An arginine in a helix of a Hyphomicrobiales transcriptional regulator met both chains of an antibody Fv, pairing its charge with an aspartate and resting against a leucine and a phenylalanine.

Target: MLYIGPMAKRHDTGLSLALKAMGTAEKLATELRITPQAVSQWEKVPLTRVFDVERATGISRHQLRPDFFGERPEAMA

Starting antibody: VH: EVQLVESGGGLVQPGGSLRLSCAASGFTDSDYILHWVRQAPGKGLEWVGLIIMGAGPIIYDPKFQDRATISADNSKNTAYLQMNSLRAEDTAVYYCARQVSLALKYWGQGTLVTVSS VL: DIQMTQSPSSLSASVGDRVTITCRASRDIYEFLNWYQQKPGKAPKVLIYYAKRLQEGVPSRFSGSGSGTDYTLTISSLQPEDFATYYCLQDYGEPLTFGQGTKVEIK

The predicted pose of the binder on its target:
Amino acid sequence: MLYIGPMAKRHDTGLSLALKAMGTAEKLATELRITPQAVSQWEKVPLTRVFDVERATGISRHQLRPDFFGERPEAMA
Amino acid sequence: EVQLVESGGGLVQPGGSLRLSCAASGFTDSDYILHWVRQAPGKGLEWVGLIIMGAGPIIYDPKFQDRATISADNSKNTAYLQMNSLRAEDTAVYYCARQVSLALKYWGQGTLVTVSS
Amino acid sequence: DIQMTQSPSSLSASVGDRVTITCRASRDIYEFLNWYQQKPGKAPKVLIYYAKRLQEGVPSRFSGSGSGTDYTLTISSLQPEDFATYYCLQDYGEPLTFGQGTKVEIK
Repeated sequence: MLYIGPMAKRHDTGLSLALKAMGTAEKLATELRITPQAVSQWEKVPLTRVFDVERATGISRHQLRPDFFGERPEAMA
Repeated sequence: EVQLVESGGGLVQPGGSLRLSCAASGFTDSDYILHWVRQAPGKGLEWVGLIIMGAGPIIYDPKFQDRATISADNSKNTAYLQMNSLRAEDTAVYYCARQVSLALKYWGQGTLVTVSS
Repeated sequence: DIQMTQSPSSLSASVGDRVTITCRASRDIYEFLNWYQQKPGKAPKVLIYYAKRLQEGVPSRFSGSGSGTDYTLTISSLQPEDFATYYCLQDYGEPLTFGQGTKVEIK
């Protein structure tokens, strides 16, 4: 799967969900009030940005960074 | 209204250990990013690490990872920095700081750790 | 690790002078660059975040500029209360790293 940009992007489930929720890296960047170039260079949602991305996209911190927050409990959802 | 208060600093001998506390108040958020930053006397600021309060994820600067432990007691809204195997170069004022959006906006006044024989 | 090279290490200036402080990152940090002011015996205080955004309550004589690897803090007309040490901080990547600081002294 290829993303827009000169550098190859790693497939990361959390980042992919955030991009899909917004449609483009540019729209995510606008909502986060950062540059599209910053978003395009991410391999994963940075841990220091995870709350901002959750607010902007509605994708939970558990889906964005399961390596730190663990899987979202299905019964809690 | 937001306040961060560090404590637990003091004089310790080389090779010793110390646990610093950062008590937070003045806000209702249970999930926020708290950073530890230190400053040796007459020197610059140095990032030690962070904890995501509430959830507990922790990131360290690798140069501290083998002898520093960041933790929290969320019921007390308090973070901790445990430093072990202390050396003279660990003498510093230790700050905690709360991140709001893109900035370290709120800082405590710091607690001094002196490592001396 | 991303290294931040701050210059100058110190400067002397008069009230009313324009003061410029620079930070260079060892790689593109995509404007994730903050500026902090620290007075002796006090905690740092954020002045500028995301390279160019003025923190609420900070006087408009402070401004930030730059992109890529090169960033600048400017004080357009130095005031007596501006004598302090200034630090840049990159928060694009972990570990977060500060510049070594710039001490601004009255001439």

All structures and binding effects here were computed rather than measured, and may be mistaken. Numbering is sequential along each chain. Each mutant was made from, and compared with, the best design so far, called the parent.

Threonine in place of heavy-chain Asp31, methionine in place of heavy-chain Ile33 and phenylalanine in place of light-chain Leu96 were together predicted to destabilize the complex. Asp31 had formed a salt bridge with target Arg61, which neutral threonine could not replace. The mutant could not be placed reliably, leaving that explanation tentative.

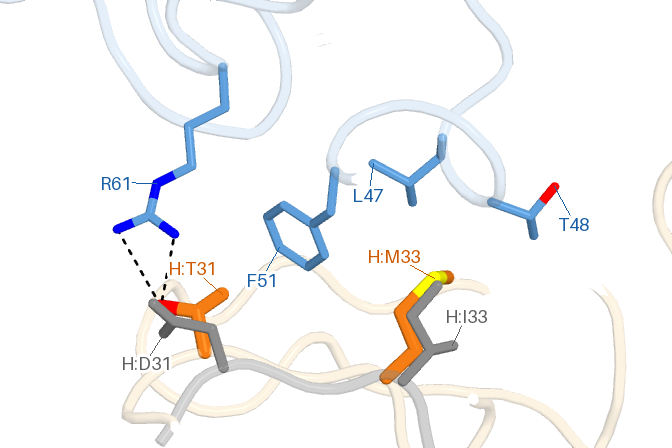
Heavy-chain Ile33 to methionine and Asp31 to threonine, with old side chains gray, new ones orange, and target Thr48, Phe51 and Arg61 blue. Dashes in these pictures mark polar contacts in a single prediction; the text follows the consensus of the predictions, so the two can differ.

Leucine in place of heavy-chain Ala55, with threonine in place of light-chain Tyr30, was also predicted to be destabilizing. Tyr30 had lain across target Gln37, Ala38 and Gln41. Threonine probably covered less of that helix, though the new arrangement was uncertain.

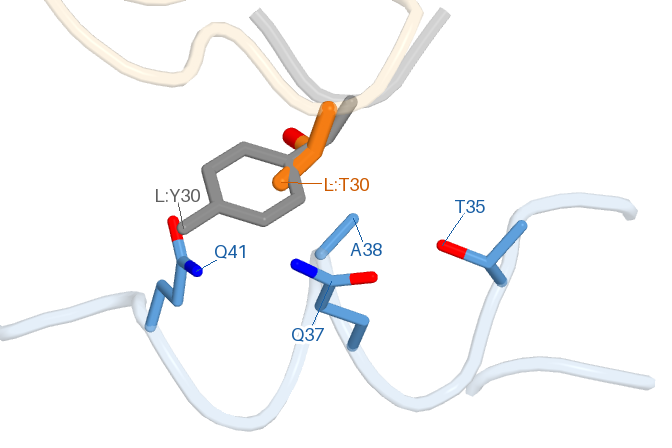
Light-chain Tyr30 to threonine, beside target Gln37, Ala38 and Gln41.

A light-chain mutant with proline in place of Glu31 and aspartate in place of Tyr50 was predicted to destabilize the complex greatly. No dependable structure emerged, but Tyr50 had touched target Ile34 and hydrogen-bonded to the Thr35 backbone, a double role ill-suited to a short, charged side chain.

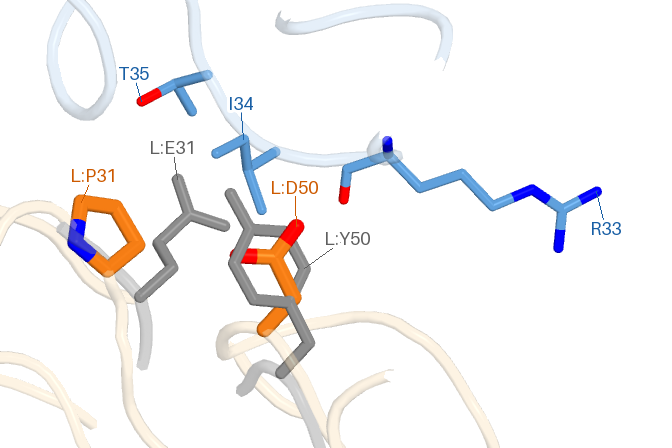
Light-chain Tyr50 to aspartate and Glu31 to proline, near target Ile34 and Thr35.

Valine in place of light-chain Pro95 and phenylalanine in place of neighbouring Leu96 were predicted to stabilize the complex greatly. Neither old residue had steadily touched the target. Now Phe96 reached target Thr48, and light-chain Glu94 gained a salt bridge with target Arg65. The ring may have filled a gap, or losing proline may have relaxed CDR-L3. This mutant became the parent.

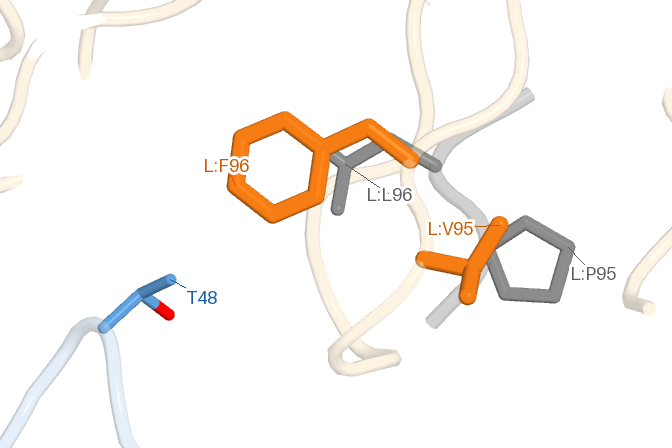
Light-chain Leu96 to phenylalanine and Pro95 to valine, with target Thr48.

Methionines in place of heavy-chain Ile59 and Leu102, plus serine in place of light-chain Tyr30, brought a predicted destabilization. Position 59 traded target Leu47 for Phe68, while position 102 stayed against target Arg49. Ser30 hydrogen-bonded to target Gln41 but lost Gln37, suggesting that a polar bond did not repay the ring's broad coverage.

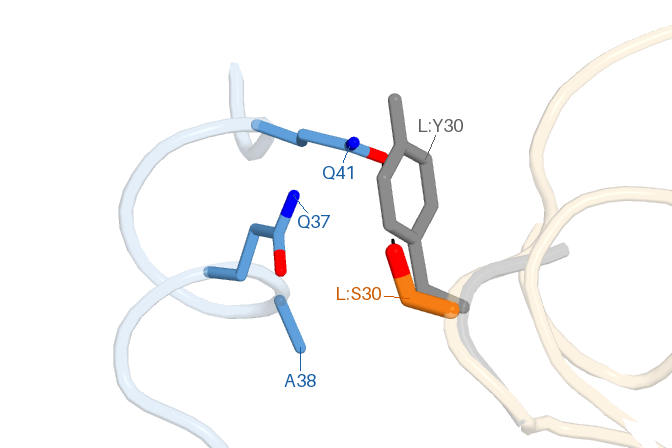
Light-chain Tyr30 to serine, beside target Gln37, Ala38 and Gln41.

Valines in place of heavy-chain Asp31, Ile52 and Met53 were predicted to destabilize the complex severely. Val31 lost the salt bridge to target Arg61. Ile52 had touched target Leu47, Phe51 and Phe69, whereas valine, one carbon smaller, reached only Phe51. Either loss could have mattered.

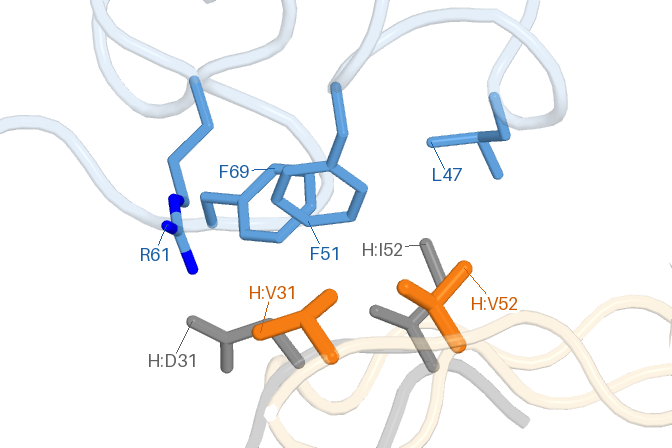
Heavy-chain Ile52 and Asp31 to valines, with target Leu47, Phe51, Arg61 and Phe69.

With threonine in place of heavy-chain Ile33, valine in place of heavy-chain Leu102 and aspartate in place of light-chain Tyr50, predicted stability fell sharply. The old residues had covered target Thr48, Phe51, Arg49 and Ile34. All three swaps removed nonpolar surface, although the resulting contacts were unresolved.

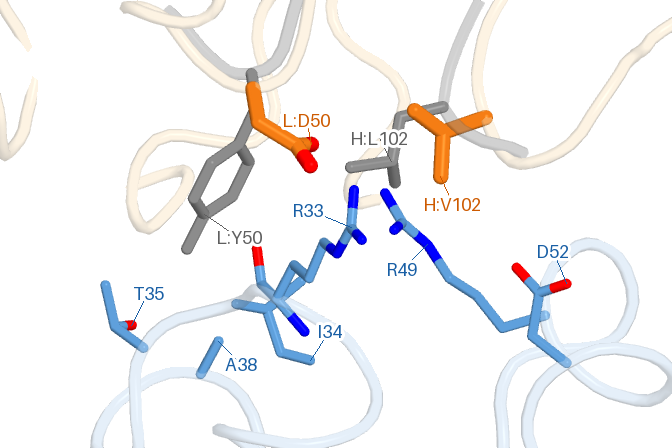
Light-chain Tyr50 to aspartate and heavy-chain Leu102 to valine, near target Ile34 and Arg49.

Lysine in place of heavy-chain Ser30, methionine in place of heavy-chain Ile33 and asparagine in place of light-chain Tyr92 were predicted to stabilize the complex. Met33 kept target Thr48 but lost Phe51, Lys30 made no steady contact, and Asn92 only grazed the target. Light-chain Gly93, however, gained backbone hydrogen bonds to target Leu47 and Thr48, perhaps outweighing losses elsewhere. All three swaps were carried forward.

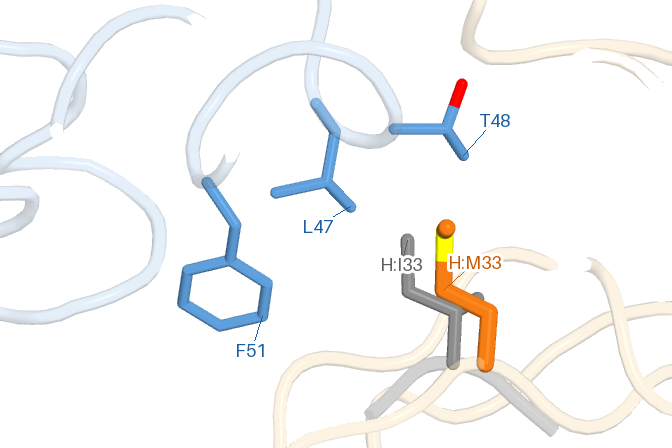
Heavy-chain Ile33 to methionine, with target Leu47, Thr48 and Phe51.

Serine in place of heavy-chain Gln99, tryptophan in place of light-chain Phe32 and serine in place of light-chain Tyr50 were predicted to be strongly destabilizing. Phe32 had fitted among target Ile34, Ala38 and Arg49. Tryptophan may have crowded that space while Ser50 uncovered Ile34, but no trustworthy placement confirmed this.

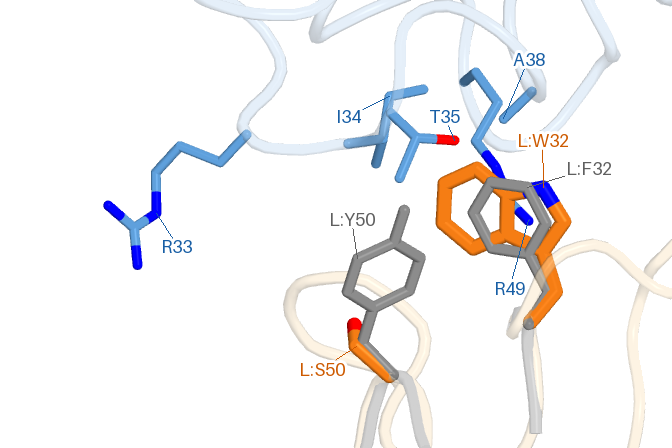
Light-chain Phe32 to tryptophan and Tyr50 to serine, overlaid on the parent's pose near target Ile34 and Arg49.

A heavy-chain mutant with isoleucines in place of Ala55 and Pro57 and tryptophan in place of Leu102 was predicted to destabilize the complex greatly. Trp102 added contacts with target Ile34 and Asp52, but Ile57 lost target Leu47, and light-chain Phe32 lost target Ala38. The added bulk may have displaced well-fitted neighbours.

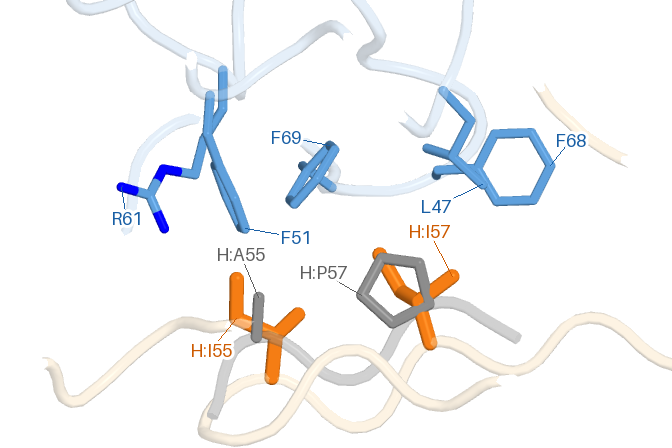
Heavy-chain Pro57 and Ala55 to isoleucines, near target Leu47, Phe68 and Phe69.

Proline in place of heavy-chain Asp31, leucine in place of heavy-chain Met33 and aspartate in place of light-chain Tyr50 gave a large predicted destabilization. Leu33 reached target Phe51, but the salt bridge to target Arg61 disappeared. Asp50 merely brushed target Ile34 and lacked tyrosine's bond to the Thr35 backbone.

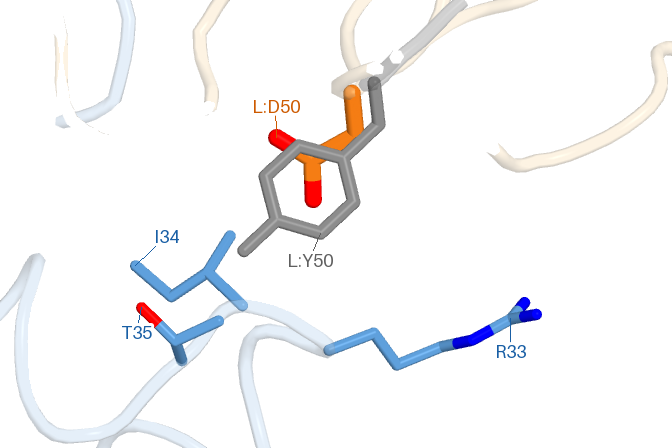
Light-chain Tyr50 to aspartate, beside target Arg33, Ile34 and Thr35.

Serine in place of heavy-chain Ala55, leucine in place of heavy-chain Ile58 and aspartate in place of light-chain Gly93 were predicted to stabilize the complex. Their own contacts did not explain why: Ser55 still touched target Phe69, Leu58 stayed peripheral, and Asp93 lost glycine's backbone bonds. The benefit may have been indirect, since heavy-chain Met33, Ile52 and Gln99 regained contacts with target Phe51, Phe69 and Thr48, respectively. This mutant became the parent.

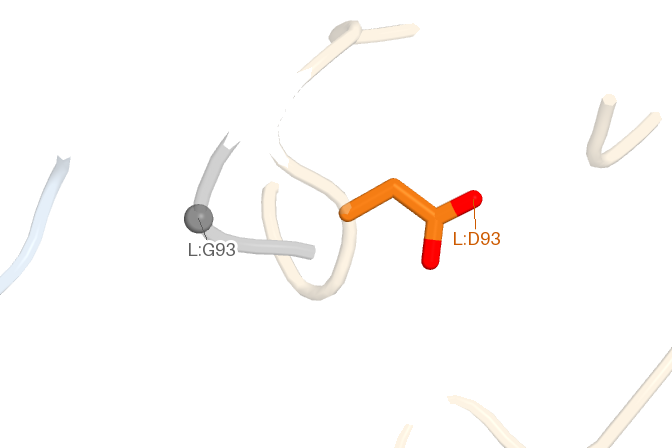
Light-chain Gly93 to aspartate, with the old binder overlaid on the new pose and no target residue near enough to draw.

With isoleucine in place of heavy-chain Leu58, asparagine in place of heavy-chain Ser101 and isoleucine in place of light-chain Tyr30, the complex was predicted to be far less stable. Ile30 kept tyrosine's partners, but Asn101 lost serine's hydrogen bonds to target Arg49 and Asp52. That spot in CDR-H3 seemed to favor a small hydroxyl over a longer amide.

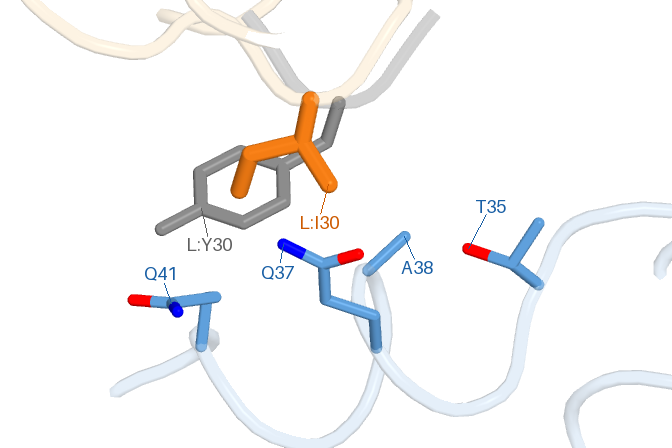
Light-chain Tyr30 to isoleucine, beside target Gln37, Ala38 and Gln41.

Tyrosine in place of heavy-chain Ser55, leucine in place of heavy-chain Pro57 and serine in place of light-chain Asp91 were predicted to destabilize the complex. Tyr55 added contact with target Arg61. Target Arg49, though, lost its salt bridge to Asp91 and its contacts with light-chain Phe32 and heavy-chain Ser101, suggesting that the charge pair had organized its surroundings.

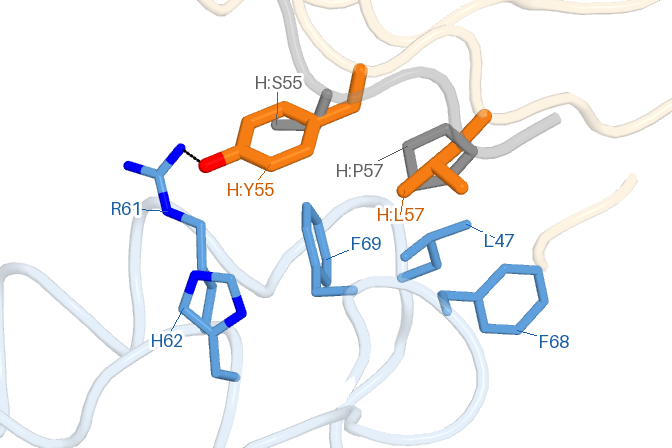
Heavy-chain Pro57 to leucine and Ser55 to tyrosine, near target Arg61, Phe68 and Phe69.

Phenylalanines in place of heavy-chain Leu102 and light-chain Asp93, with histidine in place of light-chain Tyr50, lowered predicted stability. Phe102 and His50 both kept target Ile34, but the former lost Arg49 and the latter, perhaps too short, lost the hydrogen bonds to Thr35. Phe93 found no steady partner.

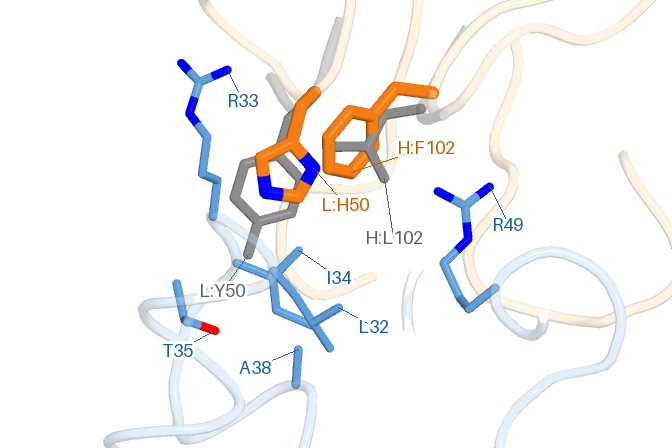
Light-chain Tyr50 to histidine and heavy-chain Leu102 to phenylalanine, with target Ile34, Thr35 and Arg49.

Lysine in place of heavy-chain Leu58 and arginine in place of light-chain Tyr30 were predicted to destabilize the complex severely. Lys58, like leucine, hardly met the target. Arg30 hydrogen-bonded to target Gln41 but left Gln37, while light-chain Asn92 lost its own bond to Gln41. A flexible, charged side chain was apparently a poor substitute for the ring.

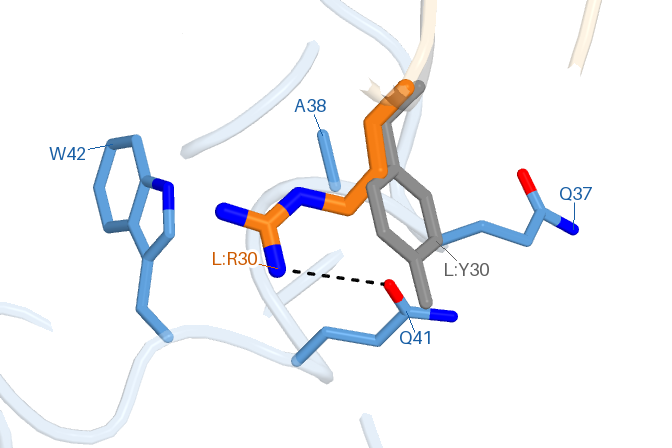
Light-chain Tyr30 to arginine, beside target Gln37, Ala38 and Gln41.

Tryptophans in place of heavy-chain Ile52 and Gln99 were predicted to be destabilizing. Trp52 added target Val50 to isoleucine's contacts, but Trp99 lost glutamine's hydrogen bond to the target Thr48 backbone. Nearby heavy-chain Ser101 and Leu102 also let go of target Arg49, as if bulk had disturbed CDR-H3.

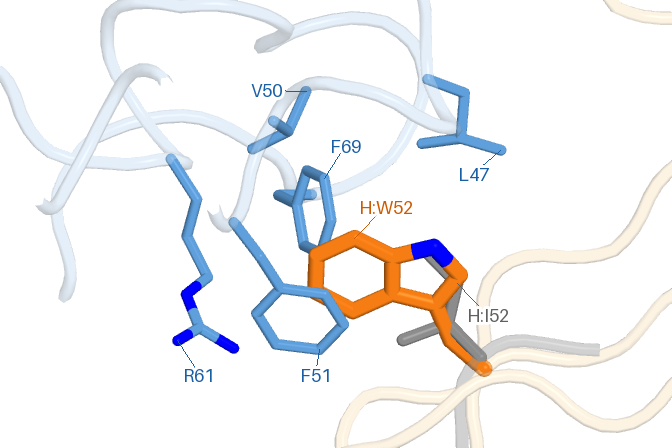
Heavy-chain Ile52 to tryptophan, with target Leu47, Val50, Phe51 and Phe69.

Tyrosine in place of heavy-chain Ile52, asparagine in place of heavy-chain Ser101 and histidine in place of light-chain Arg53 were predicted to destabilize the complex greatly. Tyr52 gained a hydrogen bond to the target Leu47 backbone, but Asn101 again lost serine's bonds. His53 lost target Arg33, whose backbone Arg53 had bonded despite their like charges.

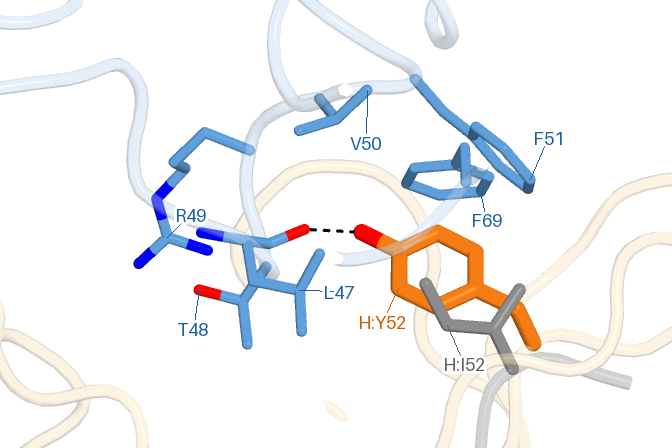
Heavy-chain Ile52 to tyrosine, with target Leu47, Phe51 and Phe69.

The best design carried heavy-chain Lys30, Met33, Ser55 and Leu58 with light-chain Asn92, Asp93, Val95 and Phe96. Its interface was confidently modelled, and its complex was predicted to be far more stable than the starting one.

Final antibody: VH: EVQLVESGGGLVQPGGSLRLSCAASGFTDKDYMLHWVRQAPGKGLEWVGLIIMGSGPLIYDPKFQDRATISADNSKNTAYLQMNSLRAEDTAVYYCARQVSLALKYWGQGTLVTVSS VL: DIQMTQSPSSLSASVGDRVTITCRASRDIYEFLNWYQQKPGKAPKVLIYYAKRLQEGVPSRFSGSGSGTDYTLTISSLQPEDFATYYCLQDNDEVFTFGQGTKVEIK

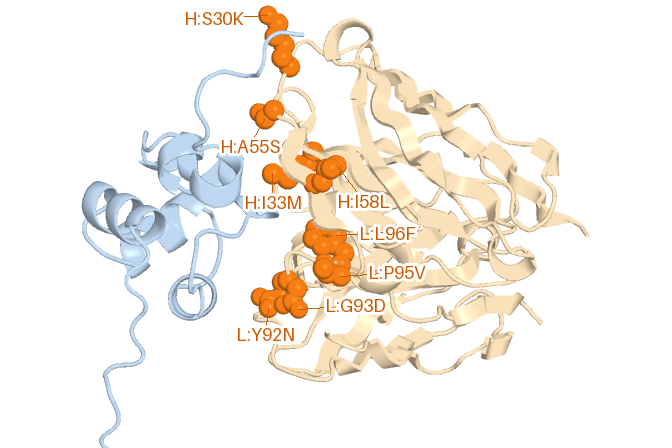
The final complex, with the target pale blue, the binder pale orange and side chains changed from the start as orange spheres.

The predictions favored surrounding target Arg49 with an acid at light-chain 91, phenylalanine at light-chain 32, a small serine at heavy-chain 101 and leucine at heavy-chain 102. They also favored acids at heavy-chain 31 and light-chain 94, opposite target Arg61 and Arg65. Tyrosines suited light-chain 30 and 50, one covering the helix around target Ala38 and the other spanning target Ile34 and Thr35. Target Thr48 was best met by light-chain Phe96 with heavy-chain Met33 and Gln99, and the target's nonpolar patch of Leu47, Phe51, Phe68 and Phe69 by modestly sized heavy-chain Ile52, Pro57 and Ile59.

Because swaps came in groups, these preferences remained inferences. The predictions argued against neutralizing those acids, replacing either tyrosine or crowding CDR-H2 and CDR-H3 with large rings, even when doing so added a contact.